# Substitutions in a nanobody against a tail fiber protein

Target, a tail fiber protein or one domain of it: MIERENVNVMVELGDRVKVDNPVDLQLKLNQLGQRLVDRLPTGYNVKLVRDGQFSFLLGIISQRGIVEQQFGIQWNPVSKFVTWAGVL

Starting nanobody, numbered sequentially like the target: QVQLVESGGGLVQAGGSLRLSCAASGIIFGYYSMAWYRQDPGKQRALVARINTIGSTDYDDSVKGRFTISRDNAKNTVHLQMNSLKPEDTAVYYCNADWKIEDENYWGQGTQVTVSS

Computed backbone of the complex, before any changes:
């Protein structure tokens, strides 16, 4: 069910995102989401939802409004890096 | 058809332990934030413990250090380990599954926990 090209794009775009200040998390993740939208087929969107103090969910939504894929995103307050967790 | 089936409730003496289990079917389990709520007669359901899609947890202050929520995404189950039980922990406990991207959630039937003095 996971599209391999979507996984590859996520790795390419997000694998080394560093956020120094947690107040910038929402902004930086929104920017990452927009870069992902730019690589998705026409009519696709992403939705970013907070799921904890340093945790977010990113959904890939088809032009028909169906959530085709969902990823977990975790910010590490020690390393300052964002990591992606695939959900199948 | 979505189902959340709780088990593990019962009667236990104060200081004892119970382990609640919730088995989920009909959902993509890894997409859901899972939680246990409790309900006292005549009151609204109150959050006891929550575990999000990546395993981060949150607890009501009254149960911190005594209760532990966990999930097994391979088995589509969530558990609540309840230690050092007190009579005030007596309630019906409900499993909840919340798909935050779609703002959909589901509830189990509830399981009674009774803690006697």
């Amino acid at each position: 069910m996971i599209e391999r090209e979507n996984v590859n794009v996520m790795v390419e775009l997000g694998d080394r995102v560093k956020v120094d200040n947690p107040v910038d998390l929402q902004l930086k993740l929104n920017q990452l989401g927009q870069r992902l939208v730019d690589r998705l087929p026409t009519g696709y969107n992403v939705k970013l939802v907070r799921d904890g103090q340093f945790s977010f969910l990113l959904g890939i939504i088809s032009q028909r409004g169906i959530v085709e894929q969902q990823f977990g995103i975790q910010w590490n307050p020690v390393s300052k890096f964002v990591t992606w967790a695939g959900v199948l | 058809q979505v189902q959340l089936v709780e088990s593990g409730g019962g009667l236990v003496q104060a200081g004892g332990s119970l382990r609640l289990s919730c088995a989920a079917s009909g959902i993509i389990f890894g997409y859901y934030s899972m939680a246990w709520y409790r309900q006292d007669p005549g009151k609204q359901r109150a959050l006891v413990a929550r575990i999000n899609t990546i395993g981060s947890t949150d607890y009501d202050d009254s149960v911190k250090g005594r209760f532990t929520i966990s999930r097994d995404n391979a088995k589509n189950t969530v558990h609540l380990q309840m230690n050092s039980l007190k009579p005030e922990d007596t309630a019906v406990y409900y499993c909840n599954a919340d798909w935050k991207i779609e703002d959909e959630n589901y509830w189990g039937q509830g399981t009674q926990v009774t803690v006697s003095s």

All structures and effects described here were computed, and none has been confirmed by experiment.

## Design 1: I54->V

Substituting I54->V in CDR2 left predicted binding unchanged. Isoleucine had packed against target Q74, while the shorter valine lay against target G72 and A85. One nonpolar contact apparently made up for another, and the starting nanobody remained the current lead.

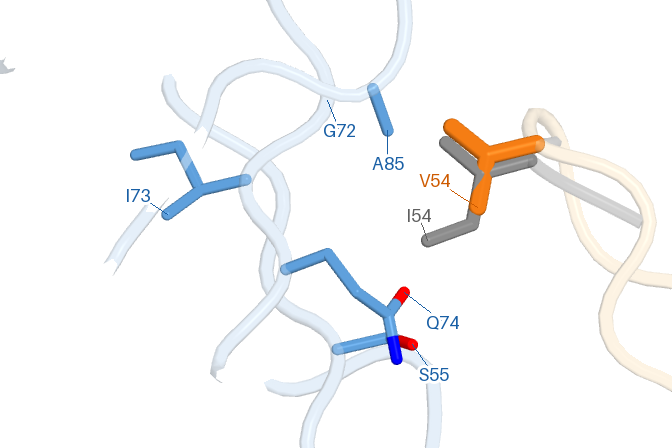
I54->V near target G72, Q74 and A85, with the old side chain gray, the new one orange and target residues blue. Dashes in these pictures mark polar contacts in a single prediction; a bond that most other predictions lack is treated as absent in the text.

## Design 2: I101->A

Predicted affinity decreased sharply with I101->A in CDR3, and isoleucine was kept. I101 had made a backbone hydrogen bond to target K47 and packed against K47, V49, L57, V67 and Q70. The alanine variant could not be placed reliably on the target, probably because a methyl group covers too little of this largely hydrophobic patch.

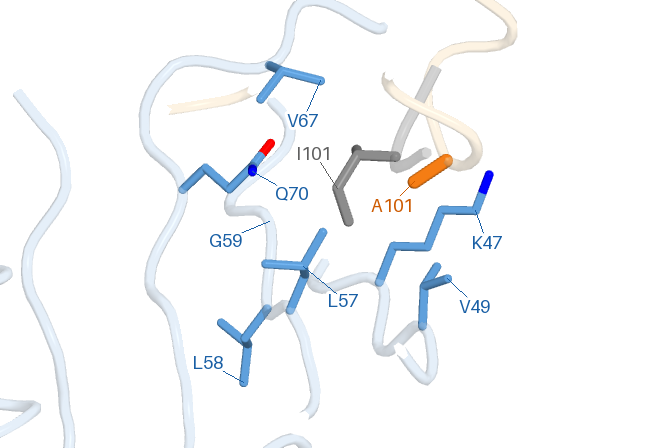
I101->A laid onto the earlier design's pose, with target K47, V49, L57, V67 and Q70.

## Design 3: S33->A

The CDR1 substitution S33->A made no real difference to predicted binding and was not adopted. Serine had only grazed target D51, and alanine made no consistent contact, so the hydroxyl seemed to contribute little at this stage.

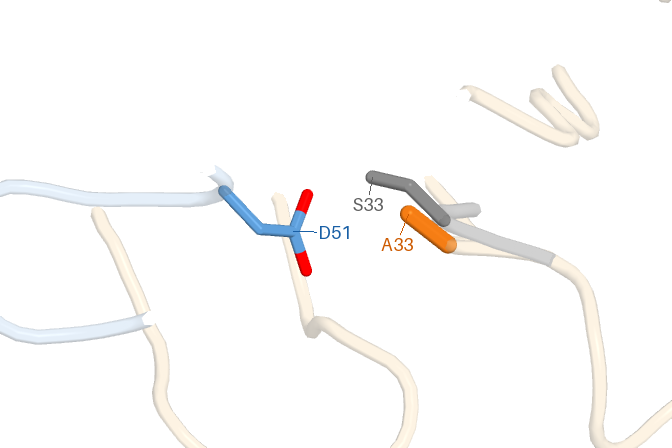
S33->A beside target D51.

## Design 4: I28->M

With I28->M in CDR1, predicted affinity held steady. Neither side chain engaged the target consistently. Elsewhere, binder I54 gained a contact with target G72 and binder N52 lost its hydrogen bond to the backbone of target D51, with no net effect. The current lead kept I28.

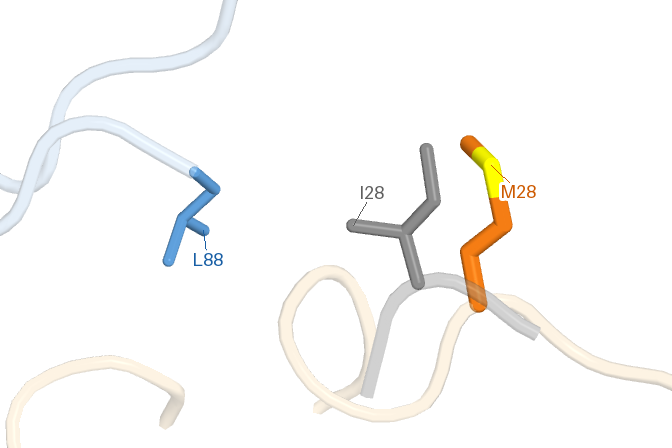
I28->M, shown with target L88.

## Design 5: Y31->T

The calculation was indifferent to Y31->T in CDR1, so tyrosine stayed. Y31 had packed against target Q70 and hydrogen-bonded to it through the backbone. Threonine preserved that bond and packed against target L88 instead, while binder I54 picked up target G72. The aromatic ring thus appeared dispensable.

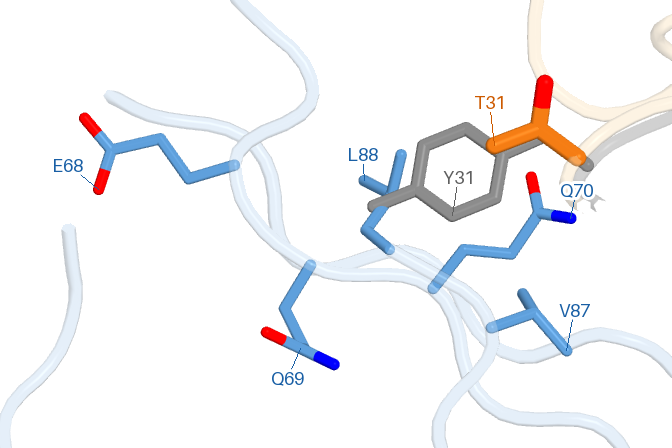
Y31->T near target Q70, V87 and L88.

## Design 6: Y31->G

Predicted binding was reduced by Y31->G, which was discarded. Where tyrosine had bonded to and packed against target Q70, glycine gave an uncertain binding arrangement. Since threonine was tolerated, this position may simply need a side chain, either for some packing or to restrain the backbone that bonds to Q70.

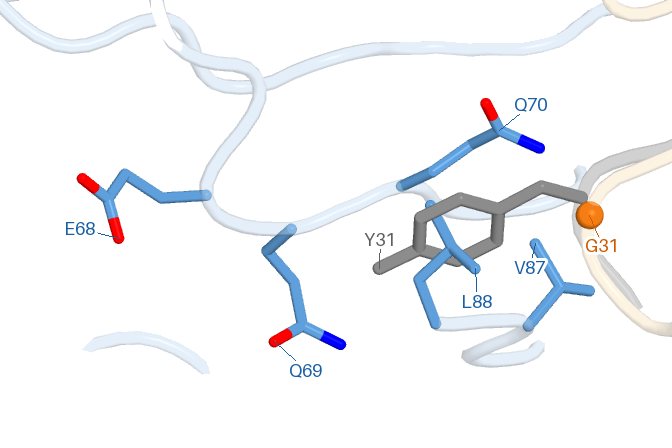
Y31->G with target E68, Q69 and Q70.

## Design 7: W99->M

W99->M in CDR3 was disfavored by the calculation and was not carried forward. Tryptophan had packed against target V67 and hydrogen-bonded to target Q70. No dependable complex was modelled with methionine, which is hydrophobic but offers neither a rigid ring nor a side-chain hydrogen bond donor.

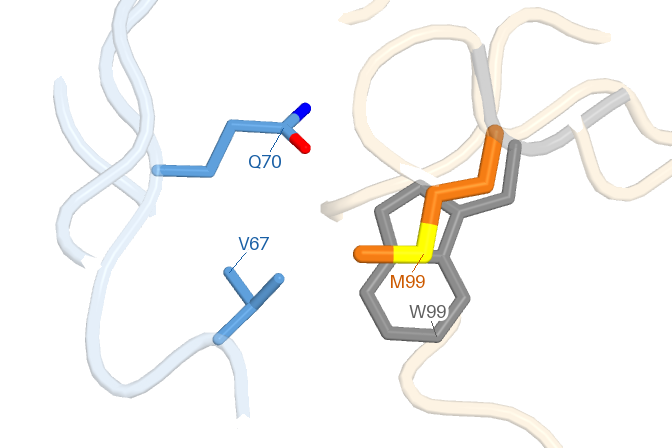
W99->M beside target V67 and Q70.

## Design 8: T53->W

Predicted binding was unchanged after T53->W in CDR2, and the current lead kept threonine. T53 had hydrogen-bonded to target D51 and packed against L57. Tryptophan gave up that bond but spread across target L57, Q70, F71 and G86. Binder N52 also lost its bond to the D51 backbone, and binder I54 left target Q74. The broader packing may have just offset these losses.

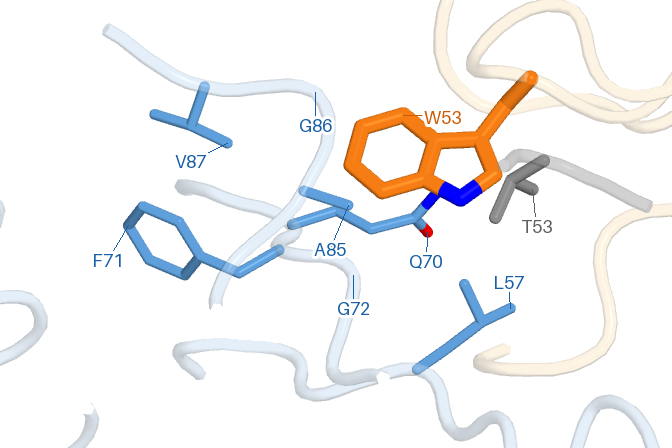
T53->W with target L57, Q70, F71 and G86.

## Design 9: E102->R

Predicted affinity increased with E102->R in CDR3, and this design became the current lead. Glutamate had only packed against target V67. Arginine kept that contact and added a hydrogen bond to the backbone of G65 in the target loop, while binder D103 formed a salt bridge with target K47. Arginine is long and can donate to a backbone carbonyl, as glutamate cannot, which may explain the gain.

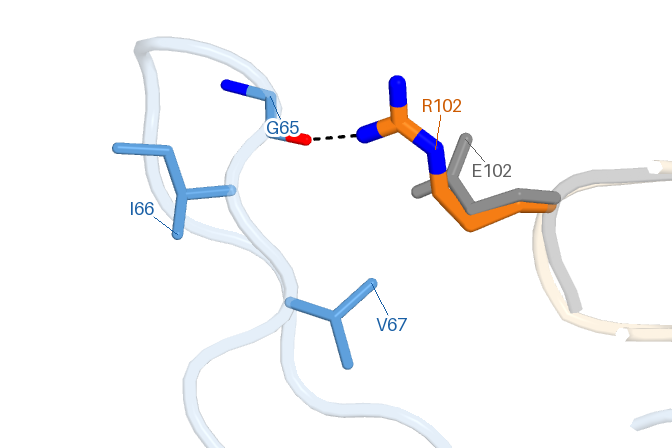
E102->R beside target G65, I66 and V67.

## Design 10: K100->A

Made on the new lead, K100->A in CDR3 reduced predicted binding and was dropped. Lysine had packed against target D51 and formed a salt bridge with it, whereas alanine merely brushed the surrounding residues. Binder N52 lost its bond to the D51 backbone, and binder I101 lost contact with target G59. New hydrogen bonds, from binder S33 to D51 and from binder N52 and S56 to target Q74, apparently did not compensate.

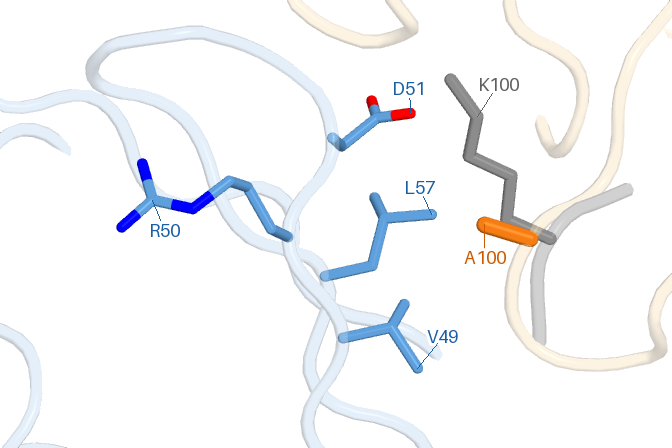
K100->A near target V49, R50, D51 and L57.

## Design 11: I101->L

The calculation disfavored I101->L, so isoleucine remained. In the current lead, I101 packed against target K47, L57, L58, G59 and Q70. Leucine kept the backbone bond to K47 and most of this packing, losing L58 but reaching V49 and V67. The salt bridge from binder D103 to K47 disappeared. These contacts do not clearly explain the decrease, although isoleucine's branching near the backbone may fit the site better.

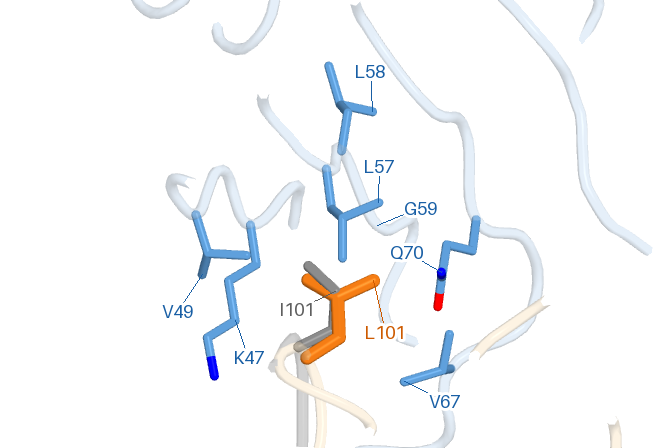
I101->L among target K47, V49, L57, L58, G59 and V67.

## Design 12: G30->L

G30->L in CDR1 had no appreciable effect on predicted affinity and was not retained. Neither residue made lasting contact with the target, so the added hydrophobic side chain seemed to find nothing to pack against.

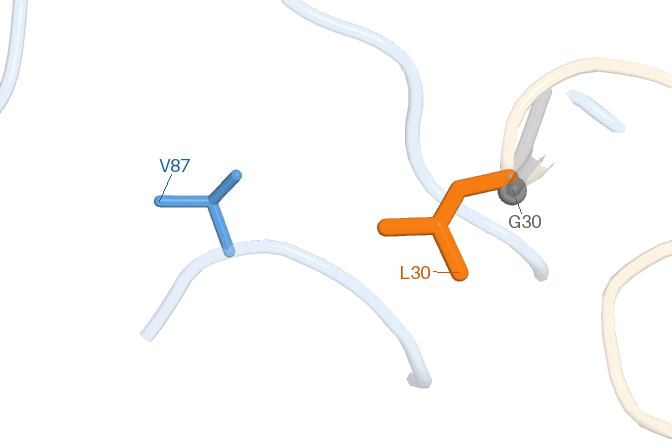
G30->L, shown with target V87.

## Design 13: W99->Y

A large decrease in predicted affinity followed W99->Y, and tryptophan was kept. Its packing against target V67 and hydrogen bond to Q70 gave way to only glancing contact with both, though binder Y31 gained a contact with target L88. Taken with the methionine result, this suggested that the site depends on the size and geometry of the indole ring, beyond hydrophobic or aromatic character alone.

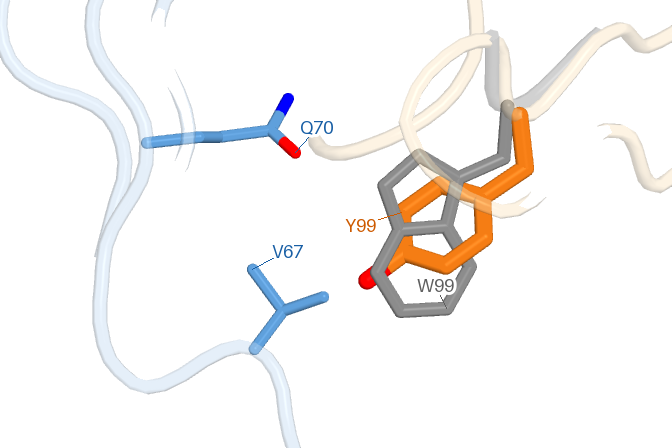
W99->Y beside target V67 and Q70.

## Design 14: I101->T

I101->T greatly reduced predicted binding and was set aside. Isoleucine's contacts around target K47 and L57 were replaced by a complex too uncertain to interpret. Threonine branches at the same carbon but is smaller and polar. With alanine and leucine also disfavored, the site appeared to need both nonpolar bulk and a particular shape.

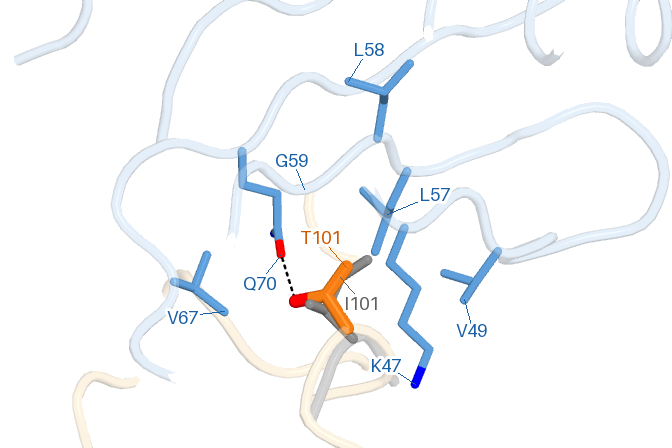
I101->T with target K47, L57, L58, G59 and Q70.

## Design 15: K100->M

Predicted affinity decreased with K100->M, leaving lysine in the current lead. Methionine packed against target D51 and L57 but could not reproduce the salt bridge. Binder N52 again lost its bond to the D51 backbone, and binder Y31 lost contact with target V87. Since neither alanine nor a long neutral chain replaced lysine, positive charge probably helped here.

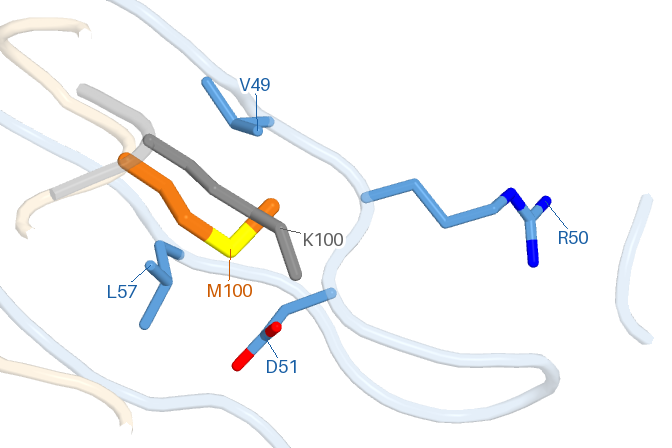
K100->M near target D51 and L57.

## Design 16: T53->R

T53->R was strongly disfavored by the calculation and was rejected. Threonine had packed against target L57 in the current lead, but the arginine variant had no well-defined position on the target. Tryptophan had been tolerated earlier, so size alone was an unlikely cause. A charged group may be costly against this partly nonpolar surface.

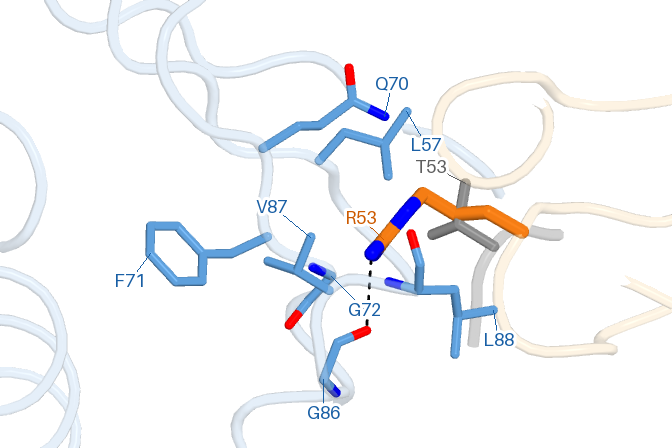
T53->R near target L57, Q70 and F71.

## Design 17: S56->Y

Predicted binding was improved by S56->Y in CDR2, which was carried forward. Serine had scarcely reached target S55 and Q74. Tyrosine packed against target Q74 and T83 and hydrogen-bonded to T83, suggesting that its ring and hydroxyl bridged a gap that serine could not.

Nearby contacts rearranged as well. Binder S33 bonded to target D51, binder N52 switched from the D51 backbone to Q74, and binder I54 moved from Q74 to target I73. Binder K100 lost its salt bridge with D51, so that pairing was not essential in this setting.

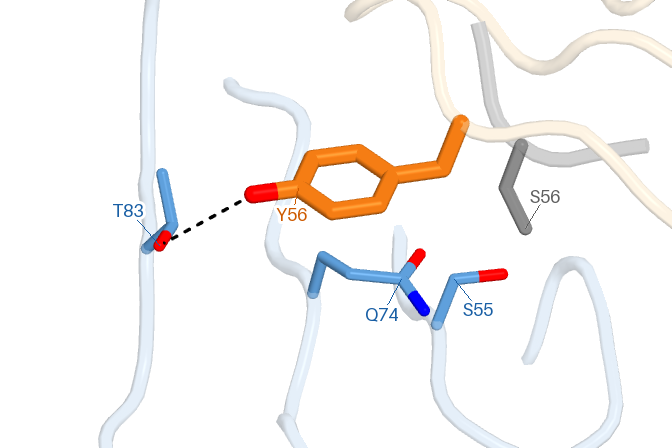
S56->Y beside target S55, Q74 and T83.

## The final design

The best design overall combined E102->R and S56->Y. Its interface was modelled with confidence, and its predicted binding was much improved over the start.

Final sequence: QVQLVESGGGLVQAGGSLRLSCAASGIIFGYYSMAWYRQDPGKQRALVARINTIGYTDYDDSVKGRFTISRDNAKNTVHLQMNSLKPEDTAVYYCNADWKIRDENYWGQGTQVTVSS

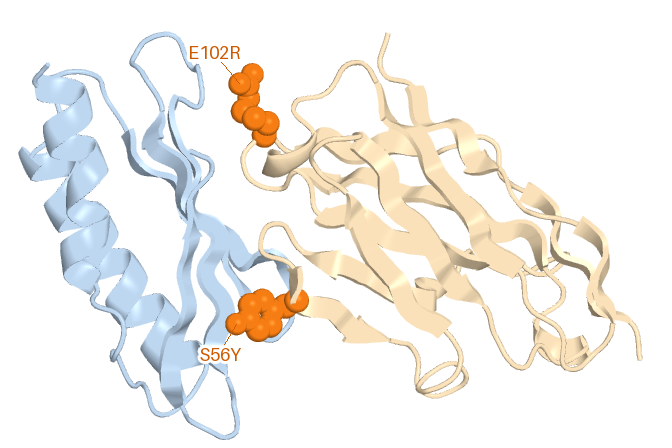
The final complex, with the target pale blue, the binder pale orange and side chains that differ from the start as orange spheres.

## What this target wants from a binder

The predictions favored a CDR3 anchored by W99 and I101. Tryptophan supplied packing against target V67 and a hydrogen bond to Q70, while isoleucine covered target K47, V49 and L57 and bonded to K47 through its backbone. Every replacement tried at either position was disfavored, even the conservative ones. Lysine was preferred at binder position 100, although it ended up against target V49 without its salt bridge. Binder D98 lay close to the like-charged target D51, a possible liability that went untested.

On either side of this core, the calculation favored side chains able both to pack and to hydrogen-bond: arginine at binder position 102 for the target's G65 and V67, and tyrosine at 56 for target Q74 and T83. Binder S33 and N52 added hydrogen bonds to target D51 and Q74, and position 54 accepted either isoleucine or valine.

The predictions argued against glycine at binder position 31, where tyrosine or threonine maintained the backbone bond to target Q70, and against arginine at 53, where threonine or tryptophan was tolerated. Hydrophobic substitutions at binder positions 28 and 30, which made no consistent contact with the target, brought no predicted benefit.